Target, a circadian clock KaiB family protein from Alphaproteobacteria (possibly one domain of it): MDLVETPSSGAVLRLRLYVARSTPNSVRAEHNLSLILDGLDLGTTPPELEIIDVFSQPRRAITDGIIVTPTLICQAADKRLFLMGDLTDHAQVRRVLMDLMTA

Starting binder, a nanobody (VHH): DVQLQESGGGLVQAGGSLRLSCAASGSTGRIIAMGWWRQAPGKEREFVARIFQSGRIELADSVKGRFTISIDSAENTLALQMNRLKPEDTAVYYCFAIYRGNYWGQGTQVTVSS

Folding the sequences together gives this model.
């Protein structure tokens, strides 16, 4: 088995948080995401972040397969994950994001 | 939308100091993080400093002890104090913000002469 040297950690963390206006769950999800990111070492490449309101941009929600809000789509390299809900468990979300960035 | 405008760039002798400012406008909410990146001719853009809403700061190793990042008492105004400048610090400096998306300024030139 050949071990291929992983490219330097230039994989960009891409985050899309789908929300529904200012509903309580959406407000909590935005707040929690900011705290989660505050607790991460973001490295030398800035994460790509978008917060998308499904009522303002419904075509994007359909294209991304959003079924419920809030939903956070997390992507790095070839891996993509959906985290549904308001992101209350910061430690679990951070573990998911860290694993995604190292995979 | 957030709009970022840098200021304070210029020419300075090695060993000197310079203070960059970045004004954010159009923001009505909390900015998750703000920071500075720089790009020297022929090089990739590189991270300099970042400050989070909590006040937590991350600095590139190359600027630790020389650069200080802060948010001024004026709302949504970011500052970078650069001391003991070296010719290697010559670059275009870009303000960067994470809010409801990623936002970049147009950049301000910093030139450090030997």

The site on the target runs from a helix (Glu30, Ser34, Leu37, Asp38) through a loop (Leu40 to Pro47) into a strand (Glu48 to Ile51). The binder's CDR1 lies against the helix, CDR2 and the framework meet the helix end and loop, and CDR3 follows the strand. Numbering is sequential along each chain, not by an antibody scheme.

All structures and outcomes here are computed predictions, untested by experiment. Each design makes substitutions in the binder and is compared with the parent, the best design so far.

What does G101I do in CDR3?

Result: Predicted binding is greatly reduced. Gly101 only grazes the target's Leu49, and with isoleucine the binder has no reliable placement. That faint contact does not explain the loss, though a branched, hydrophobic side chain may suit this spot poorly.

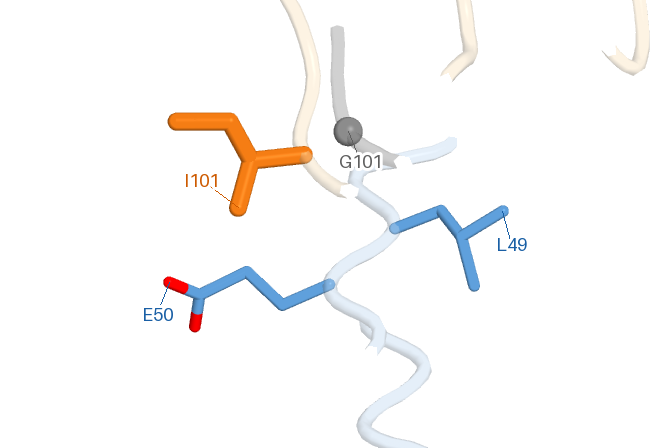
G101I beside target Leu49 and Glu50, with the old side chain gray, the new one orange and target residues blue. Only one of the repeated predictions is pictured each time, with dashes for its possible hydrogen bonds; the text counts only contacts that most of the models share.

How does R100H fare, one position earlier?

Result: The modelled interaction gets much weaker. Arg100 forms a salt bridge with the target's Glu30, packs against its Ile51 and makes a backbone-to-backbone hydrogen bond there. Histidine, shorter and mostly neutral, probably cannot do the same work, and no dependable complex emerges.

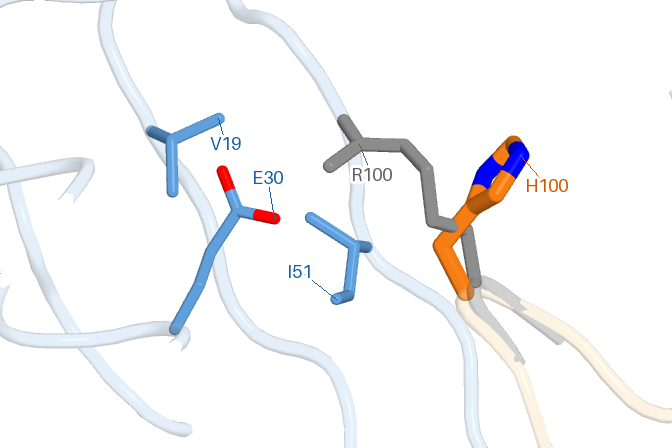
R100H with target Val19, Glu30 and Ile51.

What about R50D + R100K?

Result: This design is predicted to bind far worse, with no well-defined pose. In the parent, CDR2's Arg50 rests on the target's Leu42 and hydrogen-bonds to the Gly43 backbone. Aspartate brings negative charge to an acidic site, but Arg100 changes too, so the blame cannot be divided.

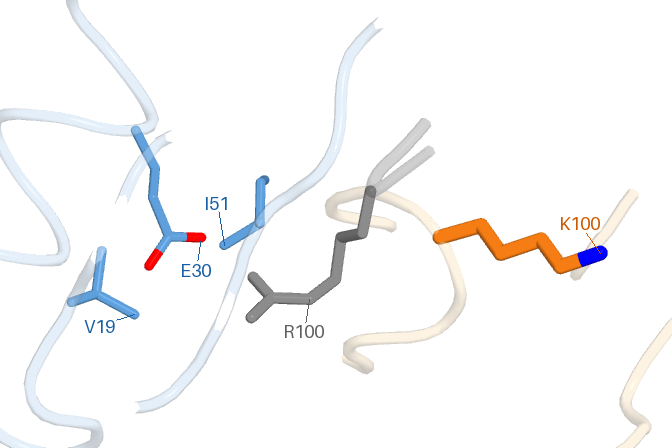
R100K with target Val19, Glu30 and Ile51.

What happens with E58D + G101R?

Result: Predicted affinity rises, and this design becomes the parent. CDR2's Glu58 sits near the like-charged Asp41 of the target, whereas the shorter Asp58 makes no lasting contact. Arg101 packs against the target's Glu50, where glycine only brushed Leu49. Less repulsion, the new contact or both may be responsible.

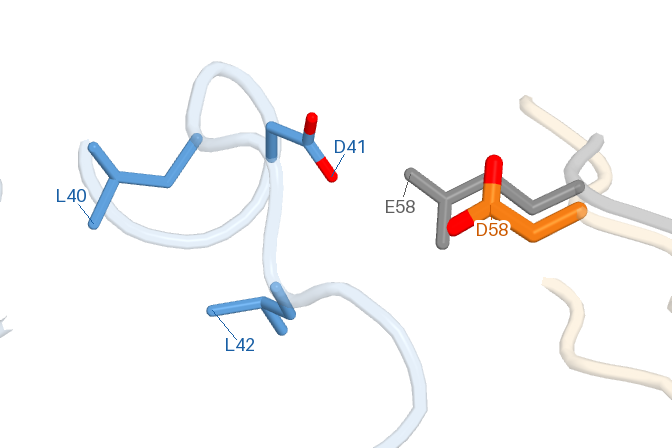
E58D with target Leu40, Asp41 and Leu42.

What follows from R101A + N102A in CDR3?

Result: The pair is predicted to weaken binding sharply, leaving the pose uncertain. Arg101 lies against the target's Glu50, while Asn102 packs on Glu48 and hydrogen-bonds to the backbone of Pro47 and Leu49. Alanines remove both side chains' grip on this stretch, and their separate costs are unknown.

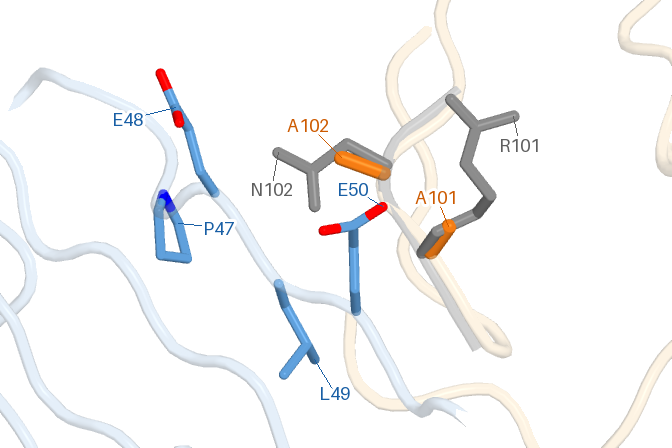
N102A and R101A with target Pro47, Glu48, Leu49 and Glu50.

How does R100K do alone?

Result: Predicted binding is reduced. Lys100 keeps the packing and backbone hydrogen bond with the target's Ile51 but loses the salt bridge to Glu30. Positive charge alone seems insufficient; arginine's reach and broad guanidinium group probably matter.

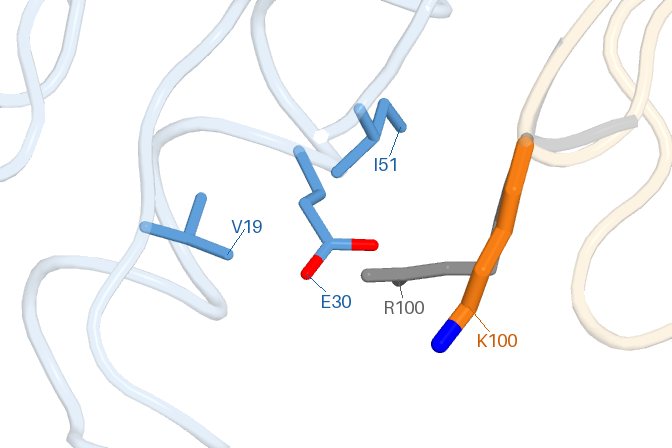
R100K with target Val19, Glu30 and Ile51.

And R30K, in CDR1?

Result: Predicted binding is essentially unchanged, so the parent stays. Both arginine and lysine hydrogen-bond to the target's His31, a contact that apparently accepts either donor.

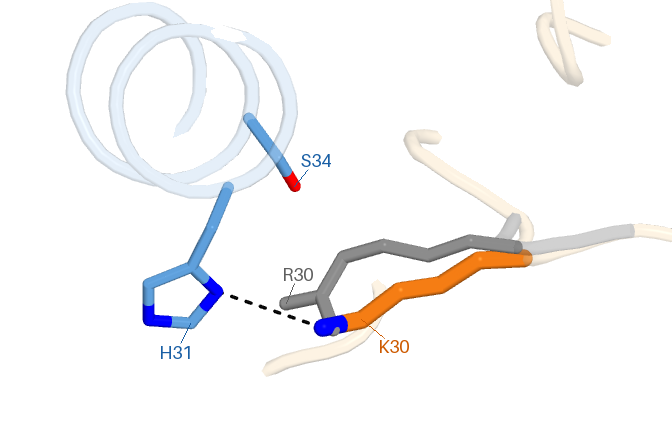
R30K with target His31 and Ser34.

What is the effect of F52H in CDR2?

Result: Predicted affinity falls steeply. Phe52 packs against the target's Asp38 and Leu42, while His52 only skims these and Leu37. The smaller, more polar ring likely covers this patch less well.

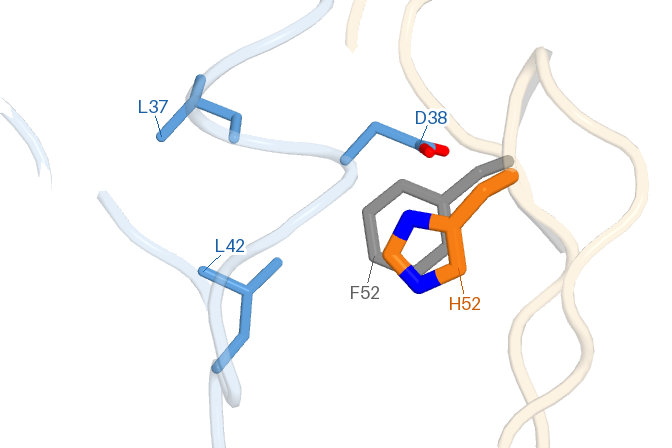
F52H with target Leu37, Asp38 and Leu42.

Where does N102M lead?

Result: The design is predicted to bind much worse, and its placement becomes unreliable. Methionine has no amide to replace Asn102's side-chain hydrogen bonding to the target backbone at Pro47 and Leu49. Exposed backbone groups here appear to need a polar partner.

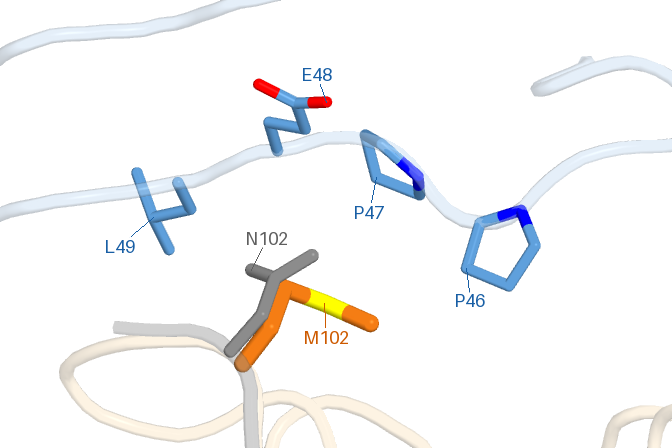
N102M with target Pro46, Pro47, Glu48 and Leu49.

What does F96Y do at the base of CDR3?

Result: The modelled interaction gets weaker. Both rings pack on the target's Pro46, so the contacts offer no explanation. The added hydroxyl may be awkward to bury.

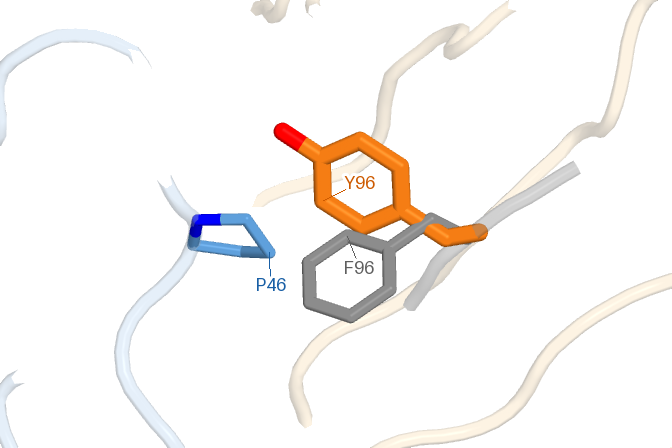
F96Y with target Pro46.

How about R56L in CDR2?

Result: Predicted binding is severely reduced, and no trustworthy pose remains. Arg56 hydrogen-bonds to the backbone of the target's Asp38 and Leu40. Carbonyls at the end of a helix make good partners for arginine, and leucine has no side-chain donor to offer them.

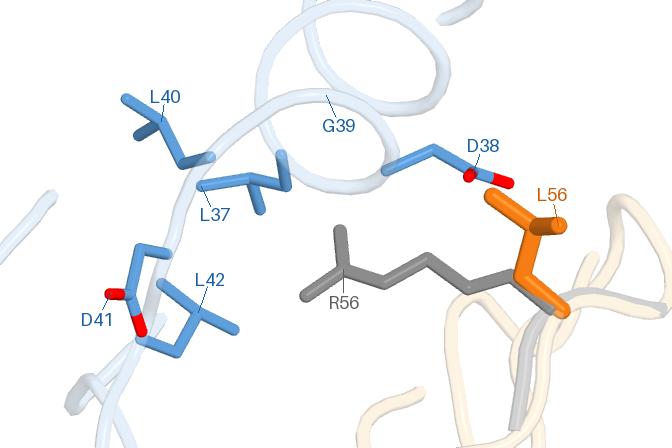
R56L, with the variant laid onto the parent's pose, beside target Leu37, Asp38, Gly39, Leu40, Asp41 and Leu42.

What comes of I98L in CDR3?

Result: This substitution is predicted to strengthen binding and is carried forward. Ile98 packs against the target's Pro47 and Leu49, and Leu98 against Leu49 alone. The gain may reflect a better fit, since leucine is the same size but branches farther from the backbone.

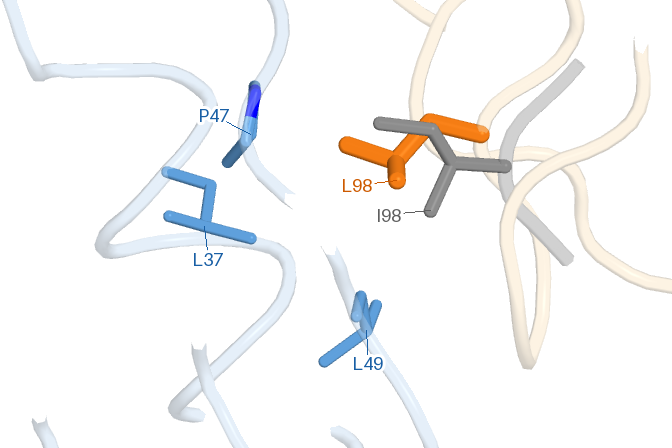
I98L with target Leu37, Pro47 and Leu49.

What does A33M change in CDR1?

Result: Predicted binding is improved, giving a new parent. Neither Ala33 nor Met33 touches the target consistently, so direct contacts do not account for it. Methionine might support the binder's own loops.

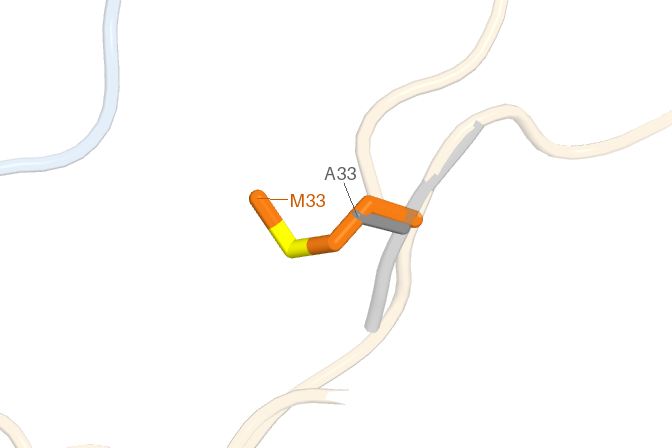
A33M, with no target residue close enough to be drawn.

How does F52V + R100Y compare?

Result: The modelled interaction gets far weaker. Val52 still meets the target's Asp38 but loses Leu42, and Tyr100 keeps the Ile51 contacts but not the Glu30 salt bridge. Elsewhere, binder Gln53 gains a hydrogen bond to target Ser34, while binder Arg56 loses its bond to the Leu40 backbone. Both substitutions plausibly contribute.

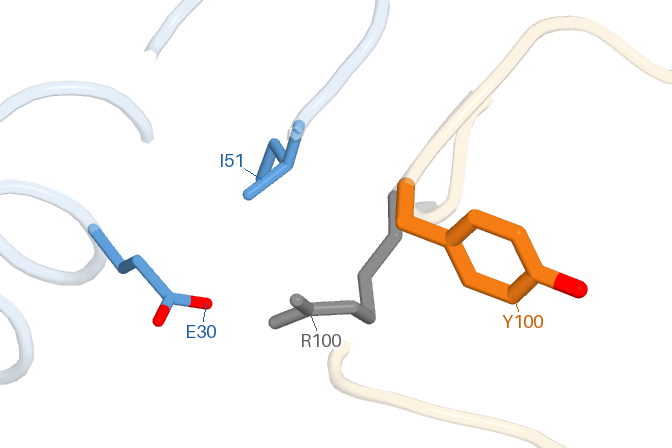
R100Y with target Glu30 and Ile51.

What about L98V?

Result: Predicted affinity falls. Valine, like leucine, packs on the target's Leu49, and binder Arg101 even picks up a contact with target Glu50, so the contacts do not explain the drop. Valine is smaller and, like isoleucine, branches next to the backbone, which may worsen the fit.

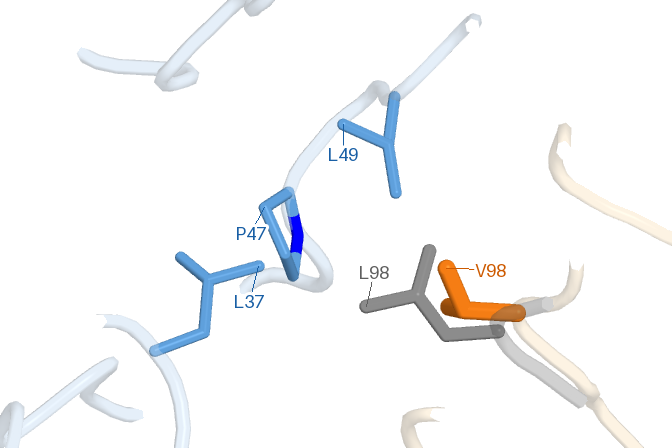
L98V with target Leu37, Pro47 and Leu49.

How does S54N play out in CDR2?

Result: The design is predicted to bind worse. Ser54 hydrogen-bonds to the target's Asp38 through both backbone and side chain, whereas Asn54 merely rests against it. The small hydroxyl seems better spaced for holding this carboxylate.

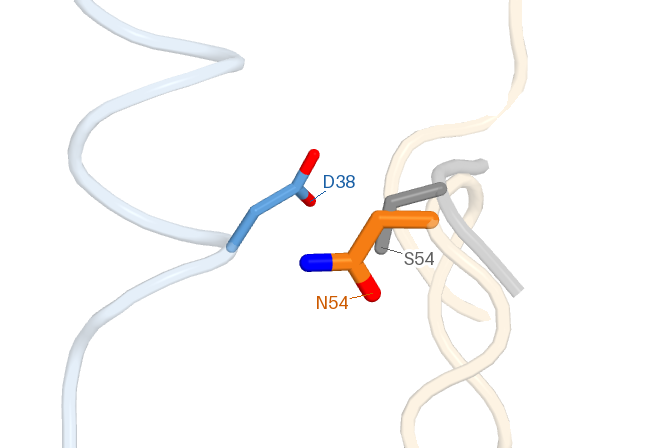
S54N with target Asp38.

What happens with L98F + Y99N in CDR3?

Result: Predicted binding is greatly reduced. Phe98 extends the packing from the target's Leu49 to Leu37 and Pro47, while residue 99 only grazes Leu49 before and after. The ring may crowd the site, or Tyr99 may help shape the loop; the contacts do not settle it.

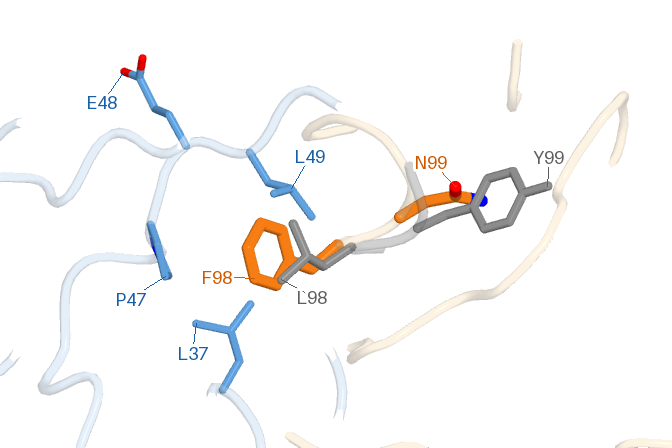
L98F and Y99N with target Leu37, Pro47, Glu48 and Leu49.

What does I31F do in CDR1?

Result: Predicted affinity holds about level, and the parent is retained. Neither side chain makes a steady contact with the target, which fits the lack of effect.

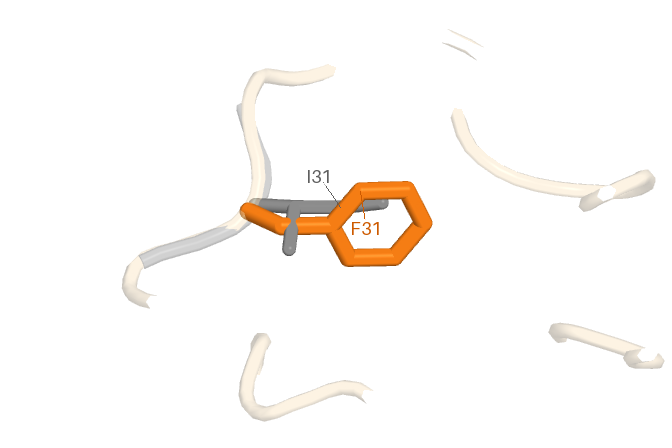
I31F, with no target residue close enough to be drawn.

The best design overall carries A33M + E58D + I98L + G101R. It is predicted to bind far better than the starting binder, and its interface is modelled with confidence.

Final sequence: DVQLQESGGGLVQAGGSLRLSCAASGSTGRIIMMGWWRQAPGKEREFVARIFQSGRIDLADSVKGRFTISIDSAENTLALQMNRLKPEDTAVYYCFALYRRNYWGQGTQVTVSS

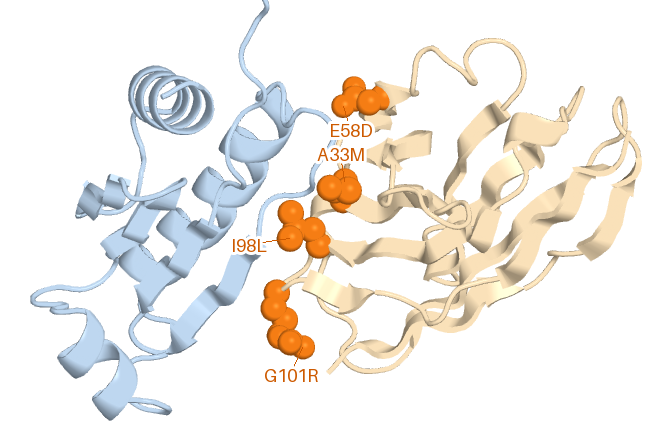
The whole final complex, with the target pale blue, the binder pale orange and side chains that differ from the start as orange spheres.

For this target, the predictions favor a binder that pairs polar side chains with acidic groups and exposed backbone. In CDR3, that means Arg100 reaching the target's Glu30 and Asn102 bonding to the backbone of Pro47 and Leu49. In CDR2, it means a small Ser54 on Asp38 and Arg56 on the backbone of Asp38 and Leu40. Binder Arg50 also holds the loop backbone, though its value is not tested alone.

The favored nonpolar contacts are Phe52 on the target's Asp38 and Leu42, Phe96 on Pro46, and Leu98 on Leu49, with framework Trp37, Phe47 and Trp104 lining the target loop. Met33 helps without steady contact, and Asp58 and Arg101 are supported as a pair. Binder positions 30 and 31 tolerate the substitutions tried.

The predictions argue against hydrophobic replacements at binder positions 56 and 102, isoleucine at 101, more polar rings at 52 and 96, and isoleucine or valine at 98. Even conservative swaps, such as lysine at 100 or asparagine at 54, cost predicted affinity when they break a specific polar contact.